# A minibinder at the strand edge of a calpain-like protein

A phenylalanine in a surface loop, beside a strand available for backbone pairing, distinguished the site on the target, a putative calpain-like cysteine peptidase from Trypanosomatidae.

Target sequence: MGGSNSTNRKIIYKNGRPTFKGDEVVKGFERDNGLLFRIVKRKKGHQTWAFYNDTTQYNMRINVTFAAGCELTALGHTKVVKGERGEWVATVVVMPGKTEMFVEGKIEGFKSNMDAYPVMSDGNGNRLAAGGAVAN

The starting minibinder, 63 residues long: MDFEIEFYLNGRQVTAEEFDPREMRDAVQSLAEELKDGESVEQNLRLPDGNRYEFRIRRRRRA

This is the structural model for those sequences.
């Protein structure tokens, strides 16, 4: 019985830990030692994605375009819309220390765009009040 | 393995070492290992300092 050596990379989080346990964790971007983590659970052609923001100072706006052949269900606070060519566009903002469930389904190729911006702004350069809660 | 990998910094194609070779290798390798023949993945990140980092991975179809 030849055991394959699993590549058990030790994930070290600096500022907390994700609340979703997946089968693999992929650093979303490597600047500043892996500030955003994509967490994936795979099960027989089905994937569940979550993002964990391991920063204390940046919101992460995540926008992923999935091919039209994908079958997706939005999770958590994710908004999913279908584009003119049948592609799926999924968007979520992940605040510091938060784990956001993103999407699940049959996933093929994708294009992701991520913007990191300070928690004291709206991502468009405008400053927001401290404390985060806005009266509605 | 037949992969095409491209790195861009602020829209200019750069080498893997110029991009951030130590921190990006694991992410790129993990994504490449999950691609099927003919699939591609692109990832873009814009940081508050104004820099935009992009990589693109495409797995070539095998005969």
């Amino acid at each position: 019985m030849g055991g394959s050596n699993s590549t058990n990379r030790k994930i070290i989080y600096k500022n907390g830990r994700p609340t979703f346990k997946g089968d693999e964790v992929v650093k979303g971007f490597e600047r500043d030692n892996g500030l955003l983590f994509r967490i994936v659970k795979r099960k027989k052609g089905h994937q569940t994605w979550a993002f964990y923001n391991d920063t204390t100072q940046y919101n992460m706006r995540i926008n992923v375009t999935f091919a039209a052949g994908c079958e997706l269900t939005a999770l958590g606070h994710t908004k999913v819309v279908k584009g003119e060519r049948g592609e799926w566009v999924a968007t979520v903002v992940v605040m510091p220390g938060k784990t956001e469930m993103f999407v699940e389904g049959k996933i093929e190729g994708f294009k992701s765009n991520m913007d990191a911006y300070p928690v004291m702004s709206d991502g468009n350069g405008n400053r927001l009040a401290a404390g985060g809660a806005v009266a509605n | 393995m037949d992969f095409e990998i491209e790195f861009y910094l602020n829209g200019r194609q750069v080498t893997a070492e110029e991009f951030d070779p130590r921190e990006m290798r694991d992410a790129v390798q993990s994504l490449a290992e999950e691609l099927k023949d003919g699939e591609s993945v692109e990832q873009n990140l814009r940081l508050p300092d104004g820099n935009r980092y992009e990589f693109r991975i495409r797995r070539r179809r095998r005969a």

All structures and binding outcomes here were predicted computationally, and none was measured experimentally.

The binder's second strand paired with the target's backbone from F110 to A116, placing binder L45 against that phenylalanine, F29, and target M114. The binder's helix ran past target V26, E30 and R42. Each mutant was made from the best design so far, the incumbent, and compared with it.

## The pairing strand

V41Y+L45Y was predicted to destabilize the complex severely. The original side chains had rested on target F110 and on F29 and M114, respectively. The mutant could not be placed reliably, so its contacts offered no explanation.

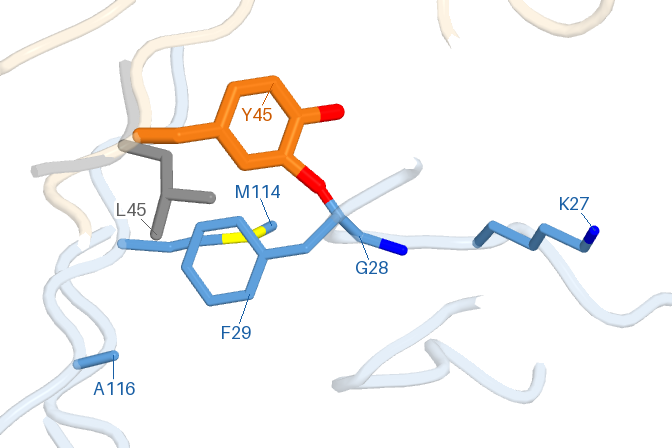
L45Y beside target F29 and M114, with the old side chain gray, the new one orange and target residues blue. These views use one predicted model apiece and draw its polar contacts as dashes; the discussion ignores those that don't recur across predictions.

E39I+L45H was also predicted to destabilize the complex. Binder E39 had only grazed target E108 and G109, whereas L45 had occupied a hydrophobic patch. Polar histidine may have suited that patch poorly, but the pose was uncertain and neither mutation was isolated.

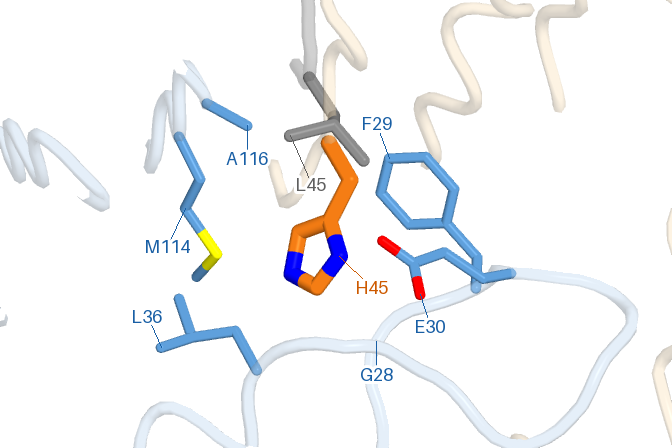
L45H with target G28, F29 and M114.

E34H+Q43E was predicted to stabilize the complex and became the incumbent. E43 kept the glutamine's contact with target M114, adding a salt bridge to R38 and a hydrogen bond to S112. On the helix, H34 still touched target R42, giving up the salt bridge but removing a negative charge near target E24. Either change could have improved the electrostatic match.

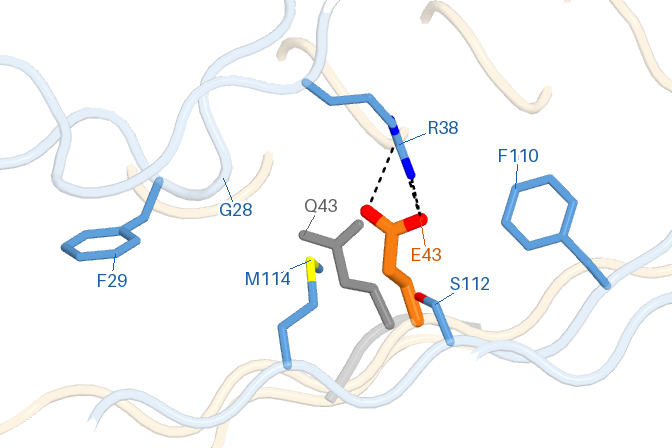
Q43E with target R38, S112 and M114.

L47Y was carried forward too, being predicted to stabilize the complex further. Leucine had scarcely reached target R31, whereas tyrosine lay against F29 and R31 and hydrogen-bonded to the backbone of E30. A ring with a polar tip appeared well suited to a loop offering both an aromatic side chain and accessible backbone.

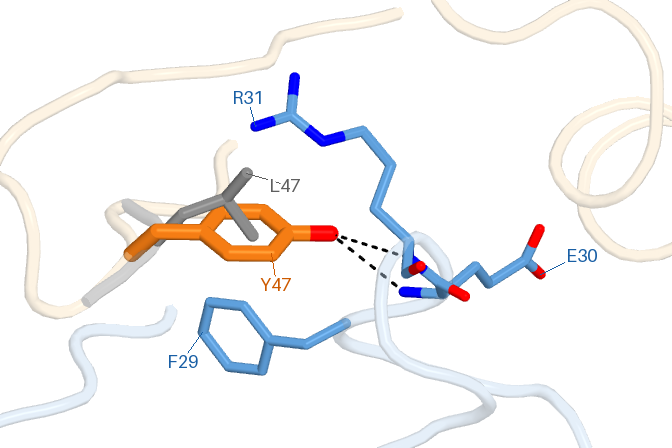
L47Y with target F29, E30 and R31.

The charge reversal E43K was predicted to destabilize the complex. Lysine found a salt bridge to target E30, hydrogen bonds to the K27 and G28 backbone, and packing against G28 and M114. These apparently did not compensate for losing the glutamate's links to target R38 and S112.

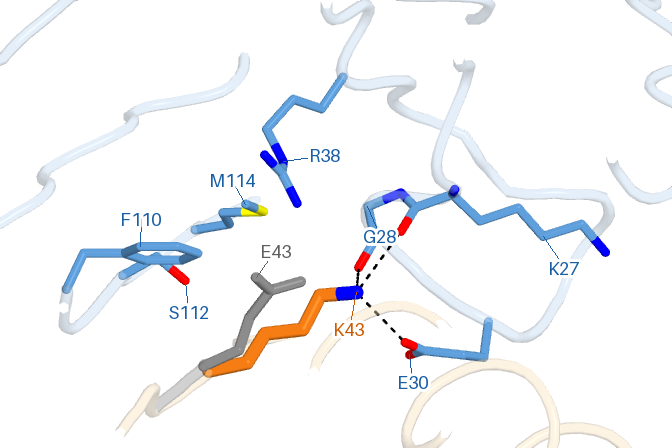
E43K with target K27, G28, E30, R38 and S112.

For V41W+R46K, the prediction was a large destabilization. W41 stayed on target F110 and added a hydrogen bond to the E108 backbone, while K46 preserved the arginine's strand pairing and contact with target D115. Binder N44 lost a hydrogen bond to the target's S112 backbone, but the contacts did not readily explain so large an effect.

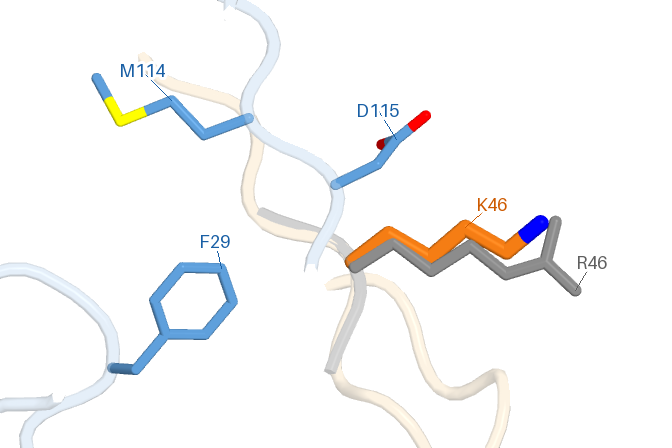
R46K with target M114 and D115.

E43K+L45Y was predicted to destabilize the complex. K43 again left target R38 for E30, and Y45 retained target F29 and M114 while exchanging G28 for E30. Because E43K had been unfavorable alone, the result could not be blamed on tyrosine.

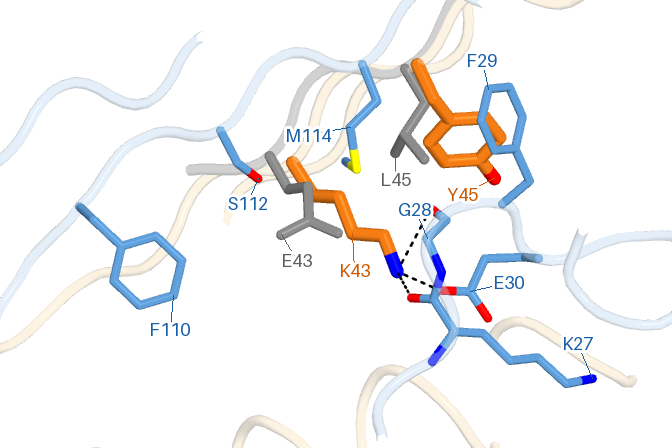
E43K+L45Y with target G28, F29, E30 and M114.

## The helix face and the adjoining strands

E23L+N44S, predicted to stabilize the complex, replaced the incumbent. L23 removed an acid from beside target E30 and leaned on R31 instead, plausibly relieving repulsion. S44 maintained backbone pairing with target S112 and M114, though without the asparagine's side-chain hydrogen bond to S112. Elsewhere, binder L31 regained contact with target F110. The contributions of the two mutations could not be separated.

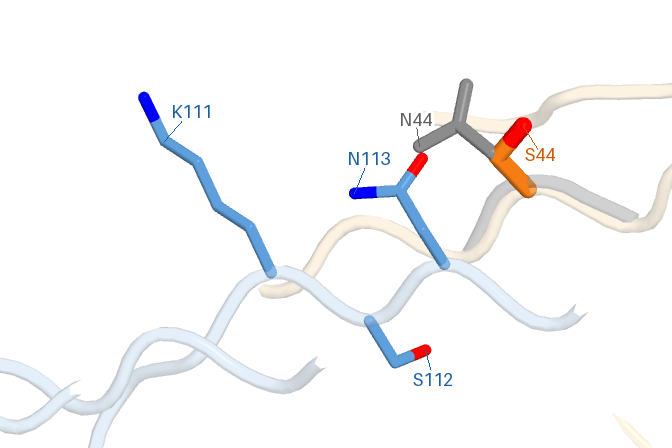
N44S with target K111, S112 and N113.

D26N+D49G was predicted to destabilize the complex greatly. N26 kept hydrogen bonds to target K27 and E30 but lost the salt bridge to R9, and glycine in the binder's loop abolished the one to target R31. Either pairing of an acid with an arginine, or both, probably mattered.

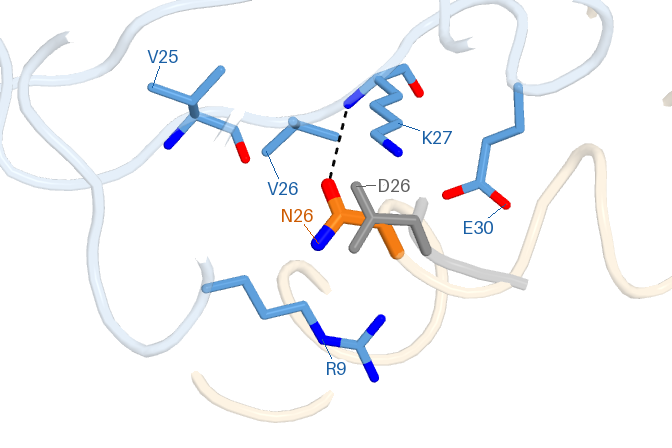
D26N with target R9, K27 and E30.

The single mutation A27H made the modelled complex less stable. Alanine had offered only a backbone hydrogen bond to target E30; histidine reached V26 and bonded to R38 and the K27 backbone. However, binder D26 lost its own bond to that backbone and binder S30 left target V26, suggesting that the larger residue displaced its neighbors.

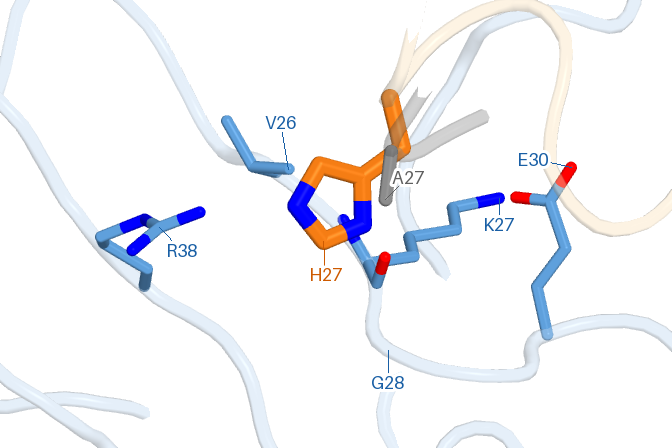
A27H with target V26, K27 and R38.

S40A+L45F was predicted to stabilize the complex, and both mutations were retained. Position 40 remained at the fringe of target G109 and F110. F45 covered target F29 and M114, as leucine had, and also reached G28. A larger, wholly nonpolar ring may have filled this patch better, although it was never tested alone.

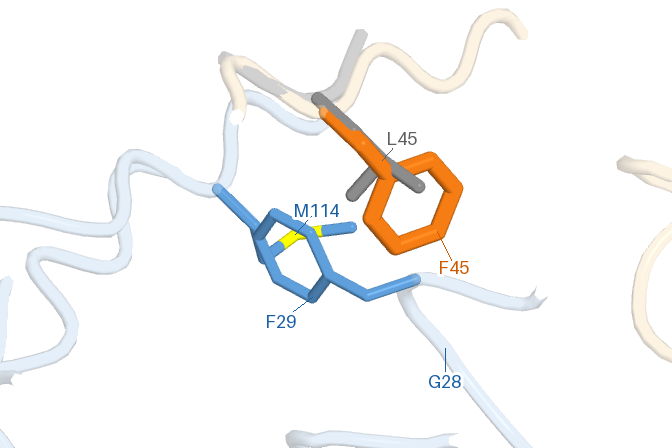
L45F with target G28, F29 and M114.

With D26E+E39H, predicted stability fell sharply. Despite keeping its charge, E26 lost the salt bridge to target R9 and the hydrogen bonds to K27 and E30, yet stayed near the acidic E30. H39 lost the glutamate's hold on target E108 and G109, and binder D49 parted from target R31. Side-chain length may therefore have mattered alongside charge at position 26.

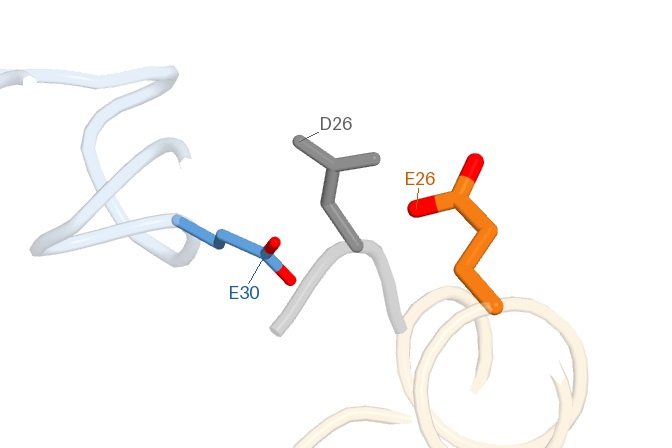
D26E near target E30, with the old binder superimposed on the new pose.

S30A+R52V left predicted stability essentially unchanged, and the incumbent stood. A30 still touched target V26 but lacked the serine's hydrogen bond to E24, while V52, on the third strand, surrendered a salt bridge to target D115. Those polar contacts seemed dispensable, unless opposing effects had cancelled.

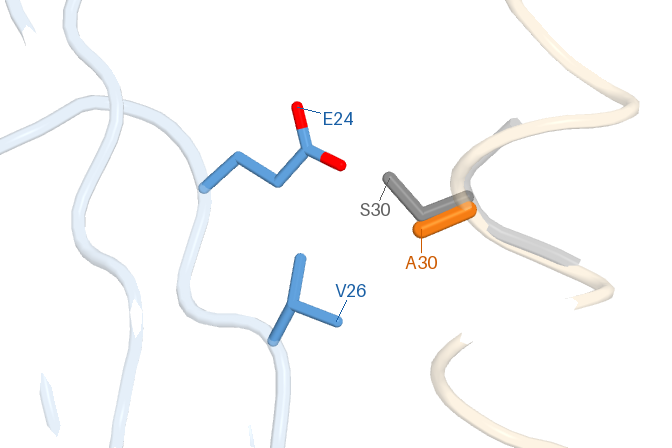
S30A with target E24 and V26.

A27R was predicted to destabilize the complex. Where alanine had made little contact, arginine engaged target V26 and the K27 backbone but brought positive charge near R38. Binder D26 lost its hydrogen bonds to target K27 and E30. As with histidine, a large residue here seemed to compete with the adjacent aspartate.

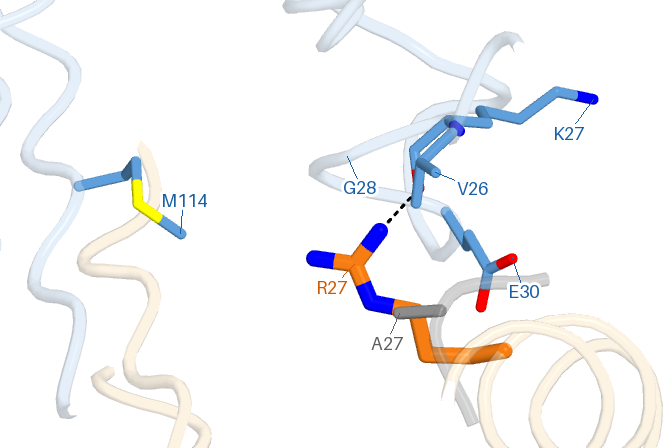
A27R with target V26, K27 and E30.

## The two ends of the pairing strand

Y47F+R52E lowered the predicted stability of the complex. F47 remained against target F29 and R31 and exchanged D32 for target L35, but without a hydroxyl it lost the bonds to the E30 and R31 backbone. E52 forfeited the salt bridge to target D115. That bridge had seemed expendable earlier, which pointed toward the hydroxyl, though the new negative charge could also have contributed.

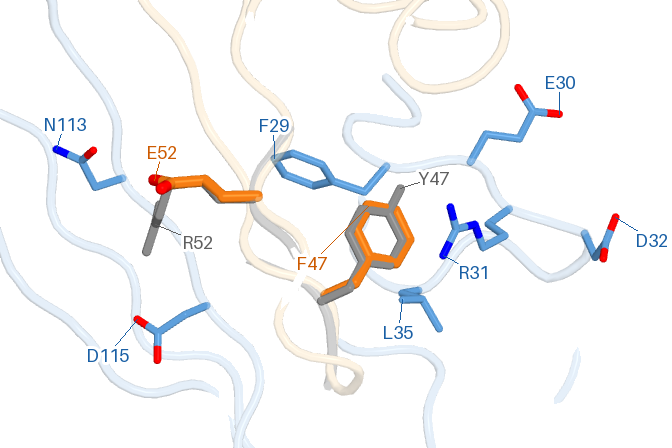
Y47F+R52E with target F29, E30, R31 and D115.

H34G+Y47W was predicted to destabilize the complex strongly. Glycine removed the histidine's contacts with target R42, and it generally weakens helices. W47 lay against target F29, L35 and A116 without the tyrosine's hydrogen bonds, and binder D49 lost its salt bridge to target R31. Either mutation could have been responsible.

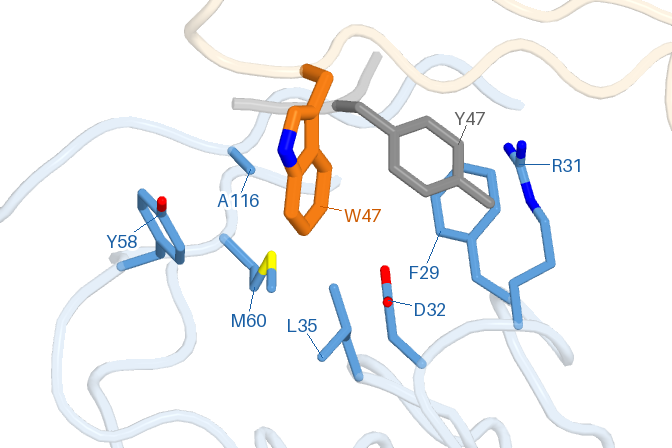
Y47W with target F29, R31, L35 and A116.

A large destabilization was also predicted for R25W+E39K. Binder R25 had only brushed target E30, whereas E39 had touched target E108 and bonded to the G109 backbone. Neither replacement held a consistent contact, so lysine gained no salt bridge from the nearby acid. Binder D26 also lost its hydrogen bonds to target K27 and E30, perhaps reflecting a disturbed helix.

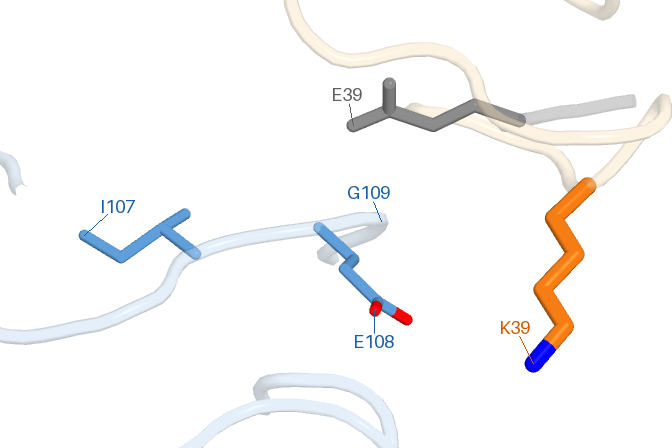
E39K with target I107, E108 and G109.

L31A was predicted to stabilize the complex and became the incumbent. Leucine had touched target F110, while alanine made no persistent contact. Binder E39 also lost its grip on target G109, so the contacts did not explain the gain. A smaller side chain might have let the helix and strand settle more comfortably.

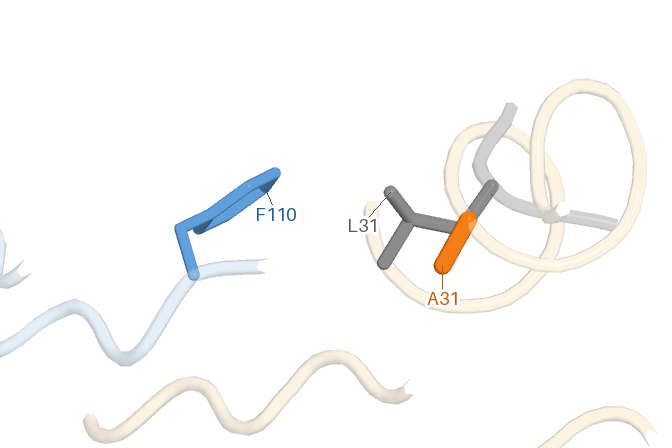
L31A with target F110.

L35Y+Y47F was predicted to destabilize the complex severely. In a binder loop, Y35 reached target E108 and F110, which leucine had not. F47, however, kept only target F29, losing R31, D32 and the hydrogen bonds to the backbone, and binder D49 and Y53 also released target R31. This again implicated the Y47 hydroxyl without isolating it.

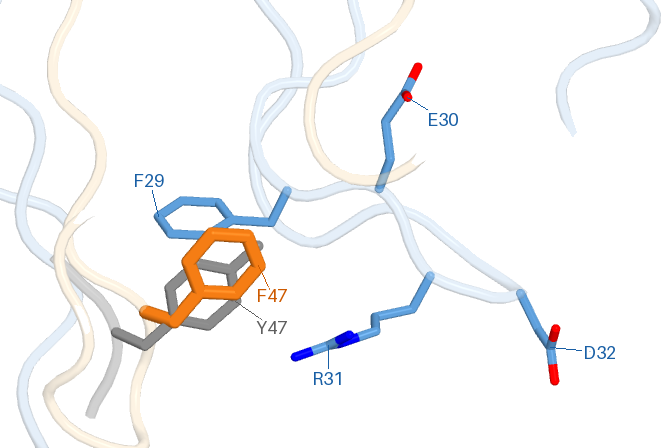
Y47F with target F29, E30, R31 and D32.

## The assembled interface

The best design carried E23L+L31A+E34H+S40A+Q43E+N44S+L45F+L47Y. Its interface was modelled with confidence, and its complex was predicted to be far more stable than the starting one.

Final sequence: MDFEIEFYLNGRQVTAEEFDPRLMRDAVQSAAEHLKDGEAVEESFRYPDGNRYEFRIRRRRRA

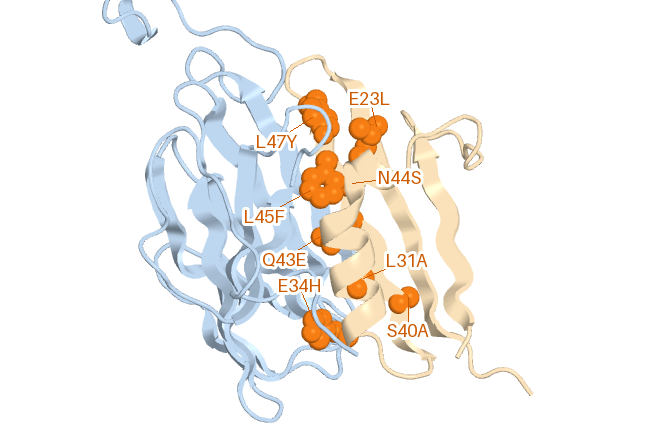
The whole final complex, with the target pale blue, the binder pale orange and side chains that differ from the start as orange spheres.

The predictions favored a binder strand paired with the target's backbone from F110 to A116. Along it, they preferred glutamate at 43 for target R38 and S112, a nonpolar residue such as phenylalanine at 45 for target F29 and M114, and tyrosine at 47 to pack against the target's loop and bond to its backbone. The favored designs also kept aspartates at 26 and 49, facing target R9 and R31. On the helix, alanine was preferred at 27 and 31, and replacing the acids at 23 and 34, near target glutamates, accompanied predicted gains.

The predictions argued most directly against lysine at 43 and bulky residues at 27. With less certainty, since these mutations came in pairs, they also disfavored large aromatics at 41, polar rings at 45, replacement of D26, E39 or D49, and rings lacking the hydroxyl at 47. New contacts were seldom predicted to help when they came at the expense of the binder's links to target R9, R31 and R38 or to the backbone around F29.